The target was a DUF2442 domain-containing protein from Bdellovibrio sp.: MSPRAKKVKAVAGYKIEVEFTNGEVKVFDVSQLLDLPVYQPLKNRSYFEKVYIDGGIVQWPNEVDISPDTLYLDSQEVA

The starting binder was a nanobody (VHH): QVQLVESGGGSVQAGGSLRLSCAASGSSISSYVMAWFRQAPGKGREGVAVIYSDTYYGDAVKGRFTISQDNAKNTLYLQMNSLKPEDTAMYYCAAMGPHLSDRQYFRAEFYLYWGQGTQVTVSS

The predicted pose of the binder on its target:
Amino acid sequence: MSPRAKKVKAVAGYKIEVEFTNGEVKVFDVSQLLDLPVYQPLKNRSYFEKVYIDGGIVQWPNEVDISPDTLYLDSQEVA
Amino acid sequence: QVQLVESGGGSVQAGGSLRLSCAASGSSISSYVMAWFRQAPGKGREGVAVIYSDTYYGDAVKGRFTISQDNAKNTLYLQMNSLKPEDTAMYYCAAMGPHLSDRQYFRAEFYLYWGQGTQVTVSS
């Protein structure tokens, strides 16, 4: 079971920086999801920056989210 | 892209059983969250059952309906037992990408691909 998100912030280039409950800080590149219709609204930078956490899950307004497994397993460590 | 075609609908008396099939083409169903939705006259679409790595059921059908899939045949199934008149509806096969959390599995608006539906009518 992948760790849950504890903190999130939008950073440059359609990336989000996520601190997980296990203490790791990783960066997830959302741009690879933006071609999917459900994620298309995130192309608007102002909307993208409204990312938040509810119940350990990273999401945006209108409740579009990213599964914990996708978020954790496809994120990269902060160098 | 995946194309979905339902079959197996029909009329049955209360207490009876039906098995719905959803044949998929264009892509493997193993790449998607697969679901059955239903819509009764005058109502919105209601999530019935979802399968990905696990199975999920709406409260109204839990214990009576079973979702399954055969990846070799690229086909989704819904076994419906102990049918009630309240189960009368158009039943739809649907597919969603796997990047959304399971909190979204019963939300029709996040499903990208839909079949045309198959009618199930349960008489008392």
């Amino acid at each position: 079971m992948s760790p849950r998100a504890k903190k999130v912030k939008a950073v440059a280039g359609y990336k989000i920086e996520v601190e997980f409950t296990n203490g790791e800080v990783k960066v997830f590149d959302v741009s690879q999801l933006l071609d999917l219709p459900v994620y298309q609204p995130l192309k608007n930078r102002s909307y993208f920056e409204k990312v938040y956490i509810d119940g350990g899950i990273v999401q945006w307004p209108n409740e579009v989210d990213i599964s914990p497994d996708t978020l954790y397993l496809d994120s990269q460590e902060v160098a | 892209q995946v194309q979905l075609v339902e079959s197996g609908g029909g009329s049955v008396q209360a207490g009876g059983s039906l098995r719905l099939s959803c044949a998929a083409s264009g892509s493997s169903i193993s790449s998607y969250v697969m679901a059955w939705f239903r819509q009764a006259p005058g109502k919105g679409r209601e999530g019935v059952a979802v399968i990905y790595s696990d199975t999920y059921y709406g409260d109204a059908v839990k214990g009576r309906f079973t979702i399954s899939q055969d990846n070799a045949k690229n086909t989704l199934y819904l076994q419906m037992n102990s049918l009630k008149p309240e189960d009368t509806a158009m039943y739809y096969c649907a597919a969603m990408g796997p990047h959304l959390s399971d909190r979204q599995y019963f939300r029709a608006e996040f499903y990208l691909y839909w079949g045309q539906g198959t009618q199930v009518t349960v008489s008392s």

The site combined a hydrophobic patch on the target (Leu33, Leu36, Pro37, Val38 and Tyr39) with a largely acidic surface (Asp54, Glu63, Asp65 and Asp69) that also included Ile57, Val64 and Ser67. The starting nanobody engaged it through CDR3. Residues are numbered sequentially along each chain, without an antibody scheme.

All structures and outcomes were computed predictions, and none was measured in a laboratory. Each variant was compared with the template, meaning the best design up to that point.

## Position 97

Changing glycine 97 to proline in CDR3 strengthened the modelled interaction. Gly97 had made no consistent contact, whereas Pro97 packed against the target's Leu36, as did the binder's His99. Proline adds a nonpolar ring and restricts the backbone, so it may have both covered Leu36 and steadied the loop. This variant became the template.

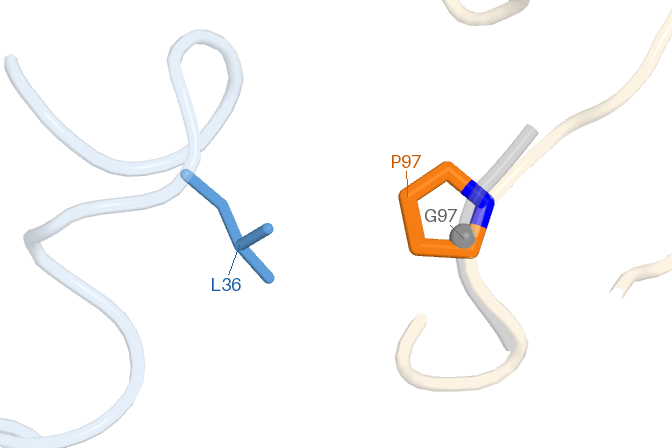
Glycine 97 to proline beside Leu36, with the old side chain in gray, the new one in orange and target residues in blue. Here and below, any dashes link polar atoms that lie close in one sampled model; the discussion ignores those that don't recur across predictions.

## Positions 100 and 110

Leucine 100 to phenylalanine, together with phenylalanine 110 to serine, lowered predicted affinity sharply. Leu100 had rested on the target's Val38 and Tyr39, and Phe110 on Val38. The variant could not be placed reliably on the target, and neither substitution could be blamed individually. The template was retained.

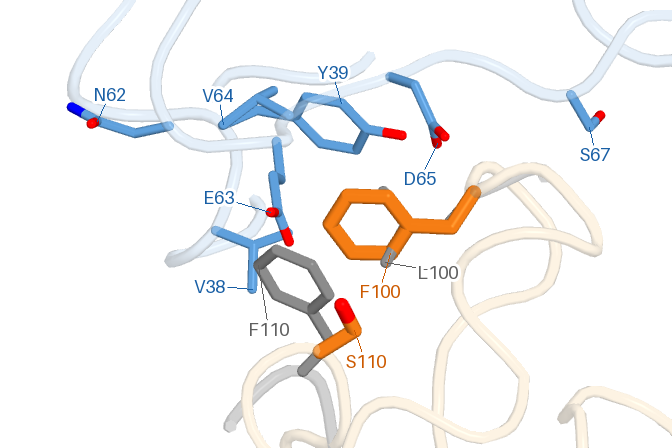
Leucine 100 to phenylalanine and phenylalanine 110 to serine, near target Val38, Tyr39 and Val64.

## Position 100

The variant changing leucine 100 to aspartate underperformed by a wide margin in silico and was discarded. No dependable binding orientation emerged. A carboxylate is costly to bury against the target's Val38 and Tyr39, and the acidic surface nearby may also have repelled it.

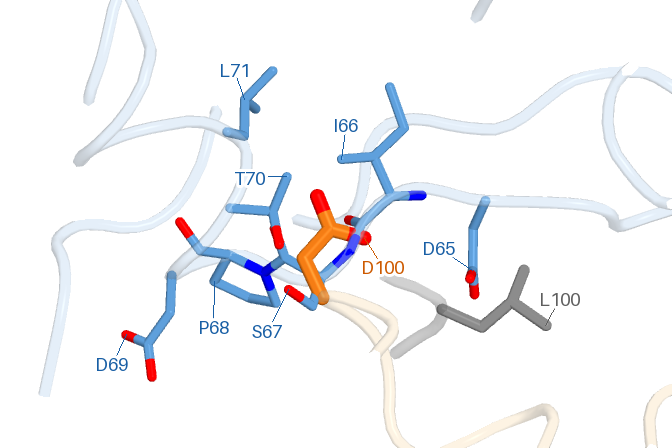
Leucine 100 to aspartate, laid onto the earlier design's pose, with target residues Asp65 to Leu71.

## Position 101

Serine 101 to isoleucine was expected to hurt considerably and was not kept. Ser101 had hydrogen-bonded to the target's Asp65 through its hydroxyl and its backbone. Ile101 kept the backbone bond and packed on Ile57, Asp65 and Ser67, but the binder's Arg103 lost its hold on Asp54 and Ile57. The added bulk probably displaced this stretch of CDR3.

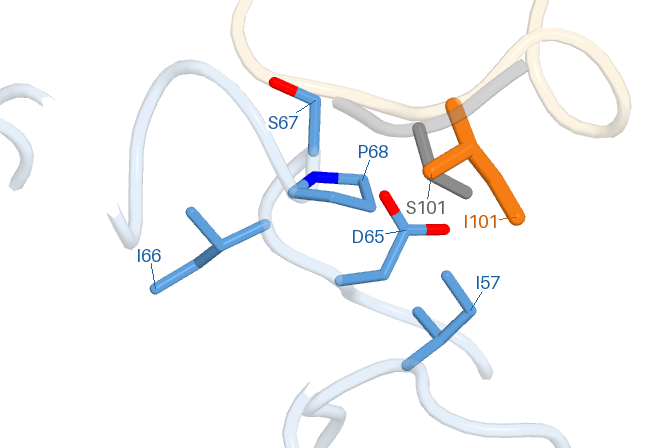
Serine 101 to isoleucine among target Ile57, Asp65 and Ser67.

## Position 99

Predicted affinity was essentially unchanged by histidine 99 to tyrosine. Either ring packed on the target's Leu33, Leu36 and Tyr39, while the backbone at position 99 hydrogen-bonded to Tyr39 and to the main chain of Ser67. Tyrosine apparently did the same job, and His99 stayed in the template.

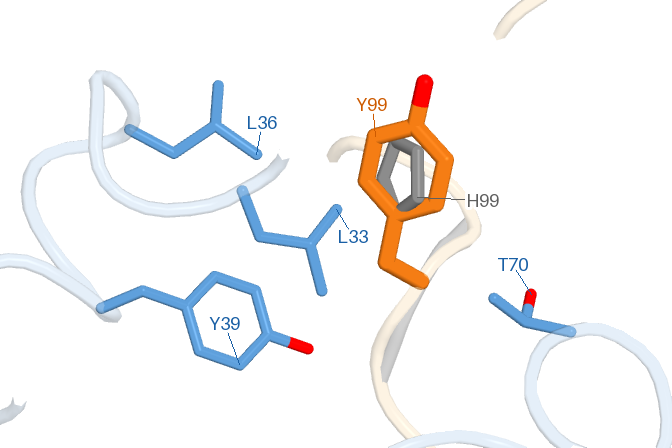
Histidine 99 to tyrosine against target Leu33, Leu36 and Tyr39.

## Positions 53 and 112

A variant combining serine 53 to arginine with leucine 112 to glutamine outperformed the template in silico. In CDR2, where Ser53 had lacked a stable contact, Arg53 formed a salt bridge with the target's Asp69. In CDR3, Gln112 packed on Pro37 as leucine had. The new charge pair was a plausible source of the gain, although the substitutions were not tested apart. Both were carried forward.

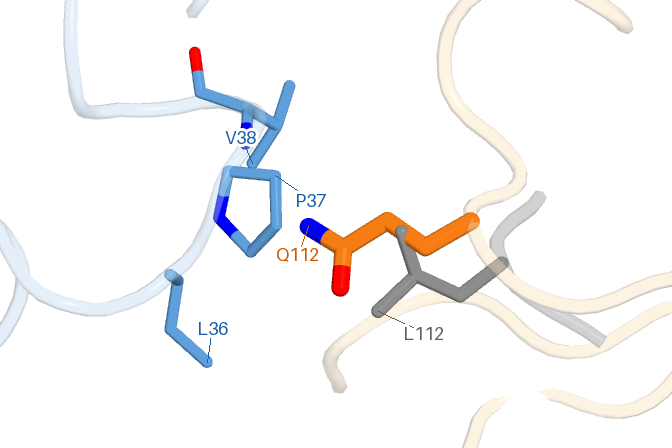
Leucine 112 to glutamine beside target Leu36, Pro37 and Val38.

## Positions 100 and 103

The modelled interaction weakened with leucine 100 to isoleucine plus arginine 103 to threonine. Ile100 still met the target's Val38 and Tyr39. Arg103 had formed salt bridges with Asp54 and Asp65, hydrogen-bonded to Gln59 and the Asp54 backbone, and lain against Ile57. The short, neutral Thr103 only grazed Asp65, and the binder's Gln104 stopped packing on that residue. Either substitution could have contributed, and neither was kept.

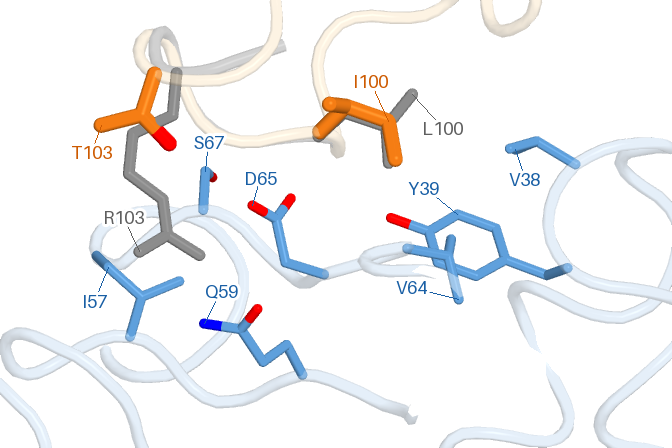
Leucine 100 to isoleucine and arginine 103 to threonine, with target Val38, Tyr39, Ile57, Gln59 and Asp65.

## Position 110

With phenylalanine 110 to arginine, predicted affinity rose. Phe110 had packed on the target's Val38, Glu63 and Val64. Arg110 retained only the Val64 packing but added a hydrogen bond to the Asn62 backbone, while the binder's Arg107 ceased packing on Glu63. Arginine's nonpolar stem and charged tip probably suited this boundary between hydrophobic and acidic surfaces. The template now included Arg110.

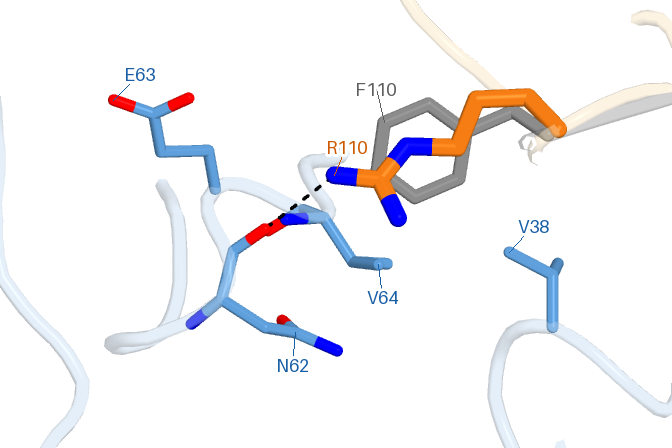
Phenylalanine 110 to arginine near target Val38, Asn62, Glu63 and Val64.

## Positions 100 and 110

Pairing leucine 100 to phenylalanine with arginine 110 to tyrosine made the modelled interaction much weaker. Phe100 reached the target's Leu36 as well as Val38 and Tyr39, and Tyr110 traded Asn62 and Val64 for Val38. The binder's His99 gained a hydrogen bond to Thr70 but lost its packing on Leu36 and Tyr39, and Gln112 left Pro37. The new rings may have crowded their neighbors off the hydrophobic patch, though their separate effects were unresolved. The template stood.

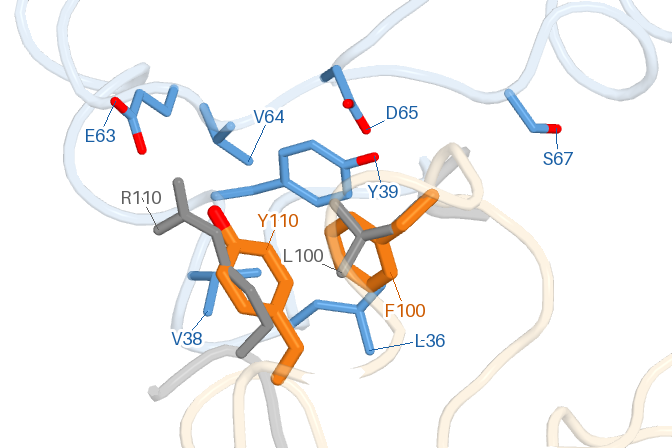
Leucine 100 to phenylalanine and arginine 110 to tyrosine, with target Leu36, Val38, Tyr39 and Val64.

## Positions 101 and 107

Serine 101 to histidine with arginine 107 to tyrosine underperformed severely in silico and was dropped. The binding mode became uncertain. The substitutions removed the hydroxyl that had bonded to the target's Asp65 and the charge that had paired with Glu63, and either loss could have mattered.

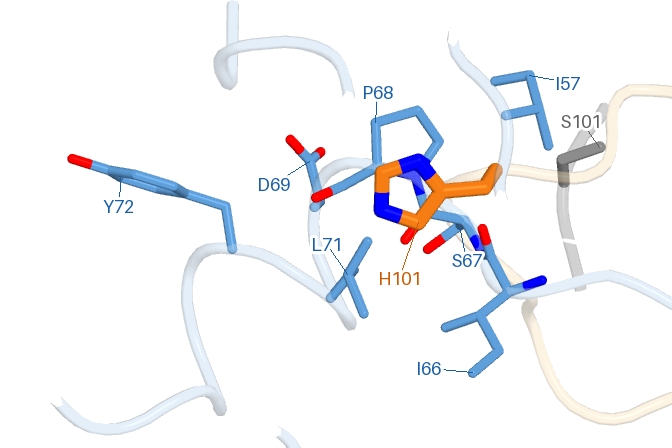
Serine 101 to histidine, laid onto the earlier design's pose, near target Ile57, Ser67 and Pro68.

## Position 107

Predicted affinity fell with arginine 107 to threonine. The salt bridge to the target's Glu63 disappeared, and Thr107 found no lasting partner. Threonine presumably lacked the reach and charge required, so Arg107 was retained.

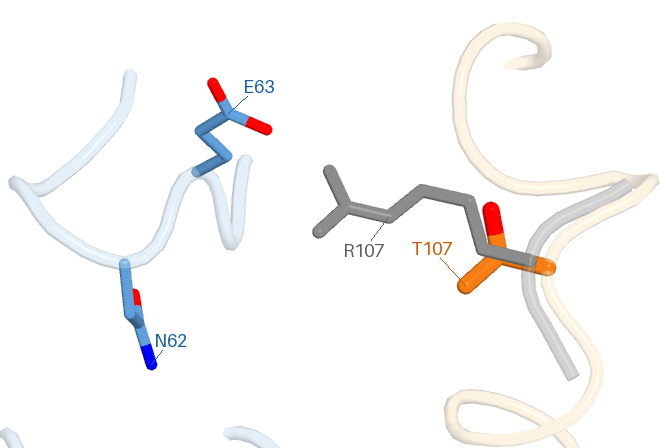
Arginine 107 to threonine near target Asn62 and Glu63.

## Position 104

Glutamine 104 to glycine was expected to hurt substantially. Gln104 had hydrogen-bonded to the target's Glu63 backbone and to Asp65, against which it also packed. Glycine made none of these contacts. The binder's Arg110 shifted from Val64 to Glu63, apparently without compensating, and added flexibility may have loosened the loop. The template was unchanged.

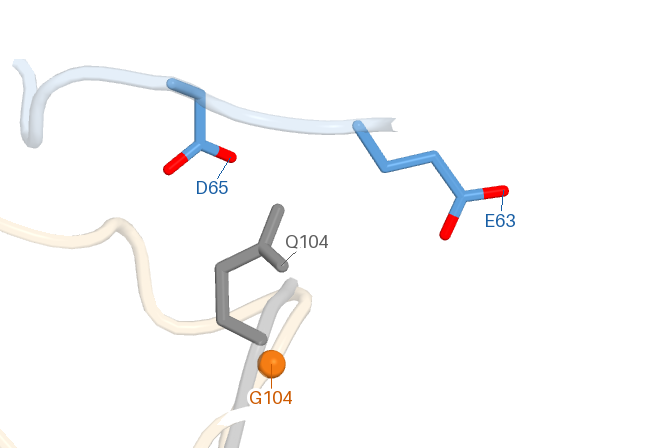
Glutamine 104 to glycine beside target Glu63 and Asp65.

## Position 101

Serine 101 to leucine greatly weakened the modelled interaction and was set aside. The variant had no well-defined position on the target. As with isoleucine and histidine, a larger side chain had replaced the hydroxyl, suggesting that the space beside the target's Asp65 and Ser67 favored a small hydrogen-bond donor.

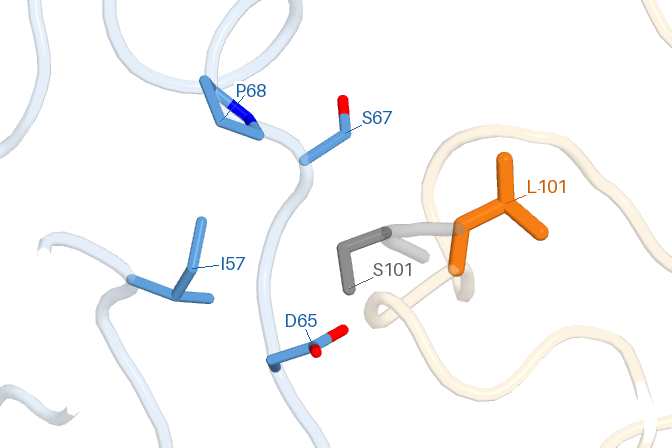
Serine 101 to leucine, laid onto the earlier design's pose, among target Ile57, Asp65, Ser67 and Pro68.

## Position 104

The variant changing glutamine 104 to arginine underperformed in silico, though less than the glycine variant had. Arg104 formed a salt bridge with the target's Asp65 and packed on Glu63 and Asp65, but glutamine's hydrogen bond to the Glu63 backbone was lost. The binder's Glu109 also came close to the like-charged Glu63, and Arg110 moved from Val64 to Val38. Hydrogen-bond geometry seemed to matter more here than charge, and Gln104 was kept.

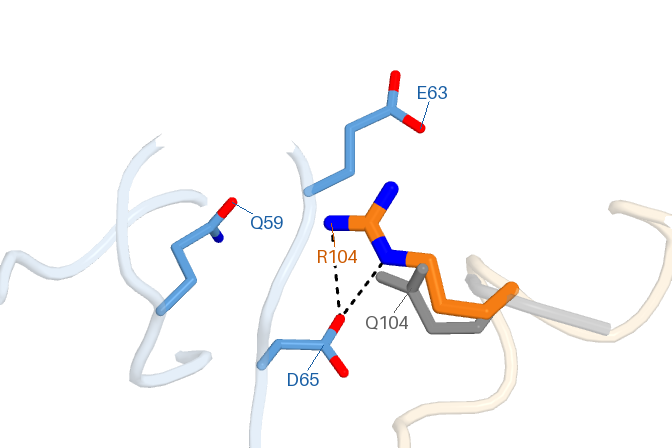
Glutamine 104 to arginine with target Gln59, Glu63 and Asp65.

## Position 100

On its own, leucine 100 to isoleucine reduced predicted affinity. Ile100 touched the target's Val38 but no longer Tyr39, and the binder's Arg110 lost Val64. Branching closer to the backbone probably gave a poorer fit. This substitution might therefore have explained some or all of the earlier decline seen with Thr103. Leu100 remained.

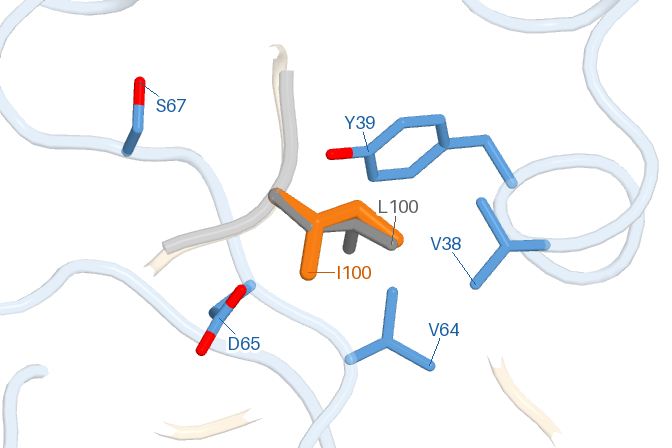
Leucine 100 to isoleucine near target Val38, Tyr39 and Val64.

## Position 100

Predicted affinity dropped steeply with leucine 100 to histidine, which was not adopted. His100 kept the packing on the target's Val38 and Tyr39 and added a hydrogen bond to Tyr39. Other binder residues gained packing on Asp54, Ile57 and Glu63, but Arg110 lost Val64 and Gln112 lost Pro37. These shifts did not readily explain so large a decline, although a flat, polar ring may have fitted poorly where leucine sat.

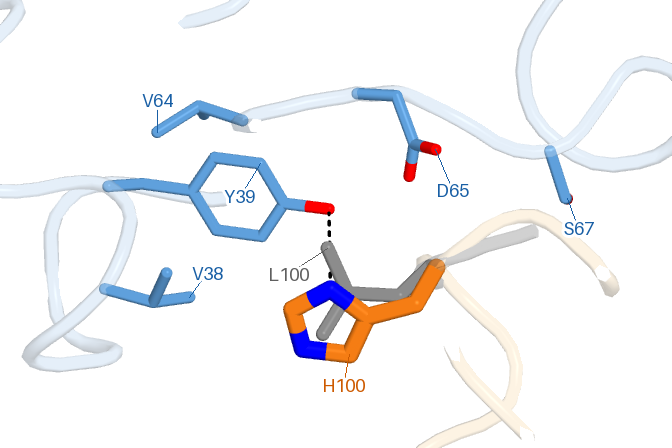
Leucine 100 to histidine near target Val38, Tyr39 and Val64.

## Resulting design

The best design carried serine 53 to arginine, glycine 97 to proline, phenylalanine 110 to arginine and leucine 112 to glutamine. It far outperformed the starting nanobody in silico, and its interface was predicted with confidence.

Its sequence was: QVQLVESGGGSVQAGGSLRLSCAASGSSISSYVMAWFRQAPGKGREGVAVIYRDTYYGDAVKGRFTISQDNAKNTLYLQMNSLKPEDTAMYYCAAMPPHLSDRQYFRAERYQYWGQGTQVTVSS

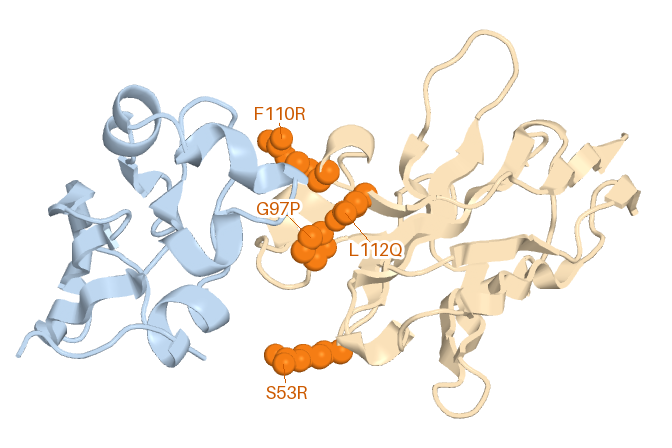
The final complex, with the target in pale blue, the binder in pale orange and side chains that differ from the start as orange spheres.

On the target's hydrophobic patch, the predictions favored a close fit: binder Pro97 against Leu36, a histidine or tyrosine ring at 99 against Leu33, Leu36 and Tyr39, and leucine specifically at 100 against Val38 and Tyr39. Position 112 accommodated leucine or glutamine against Pro37.

Along the acidic surface, they favored the small hydroxyl of binder Ser101 at Asp65, the amide of Gln104 between Asp65 and the Glu63 backbone, and arginines at 107 for Glu63 and at 110 for Asn62 and Val64. Arg53 and Arg103 paired with the target's Asp69 and Asp54, respectively, although neither contribution was isolated.

The predictions argued against replacing Leu100 with a charged, ring-bearing or differently branched side chain, enlarging Ser101, or removing the charge at 107. At 104 they disfavored both glycine and arginine, so even beside an acidic target residue, a new salt bridge was not expected to help if it displaced well-placed hydrogen bonds.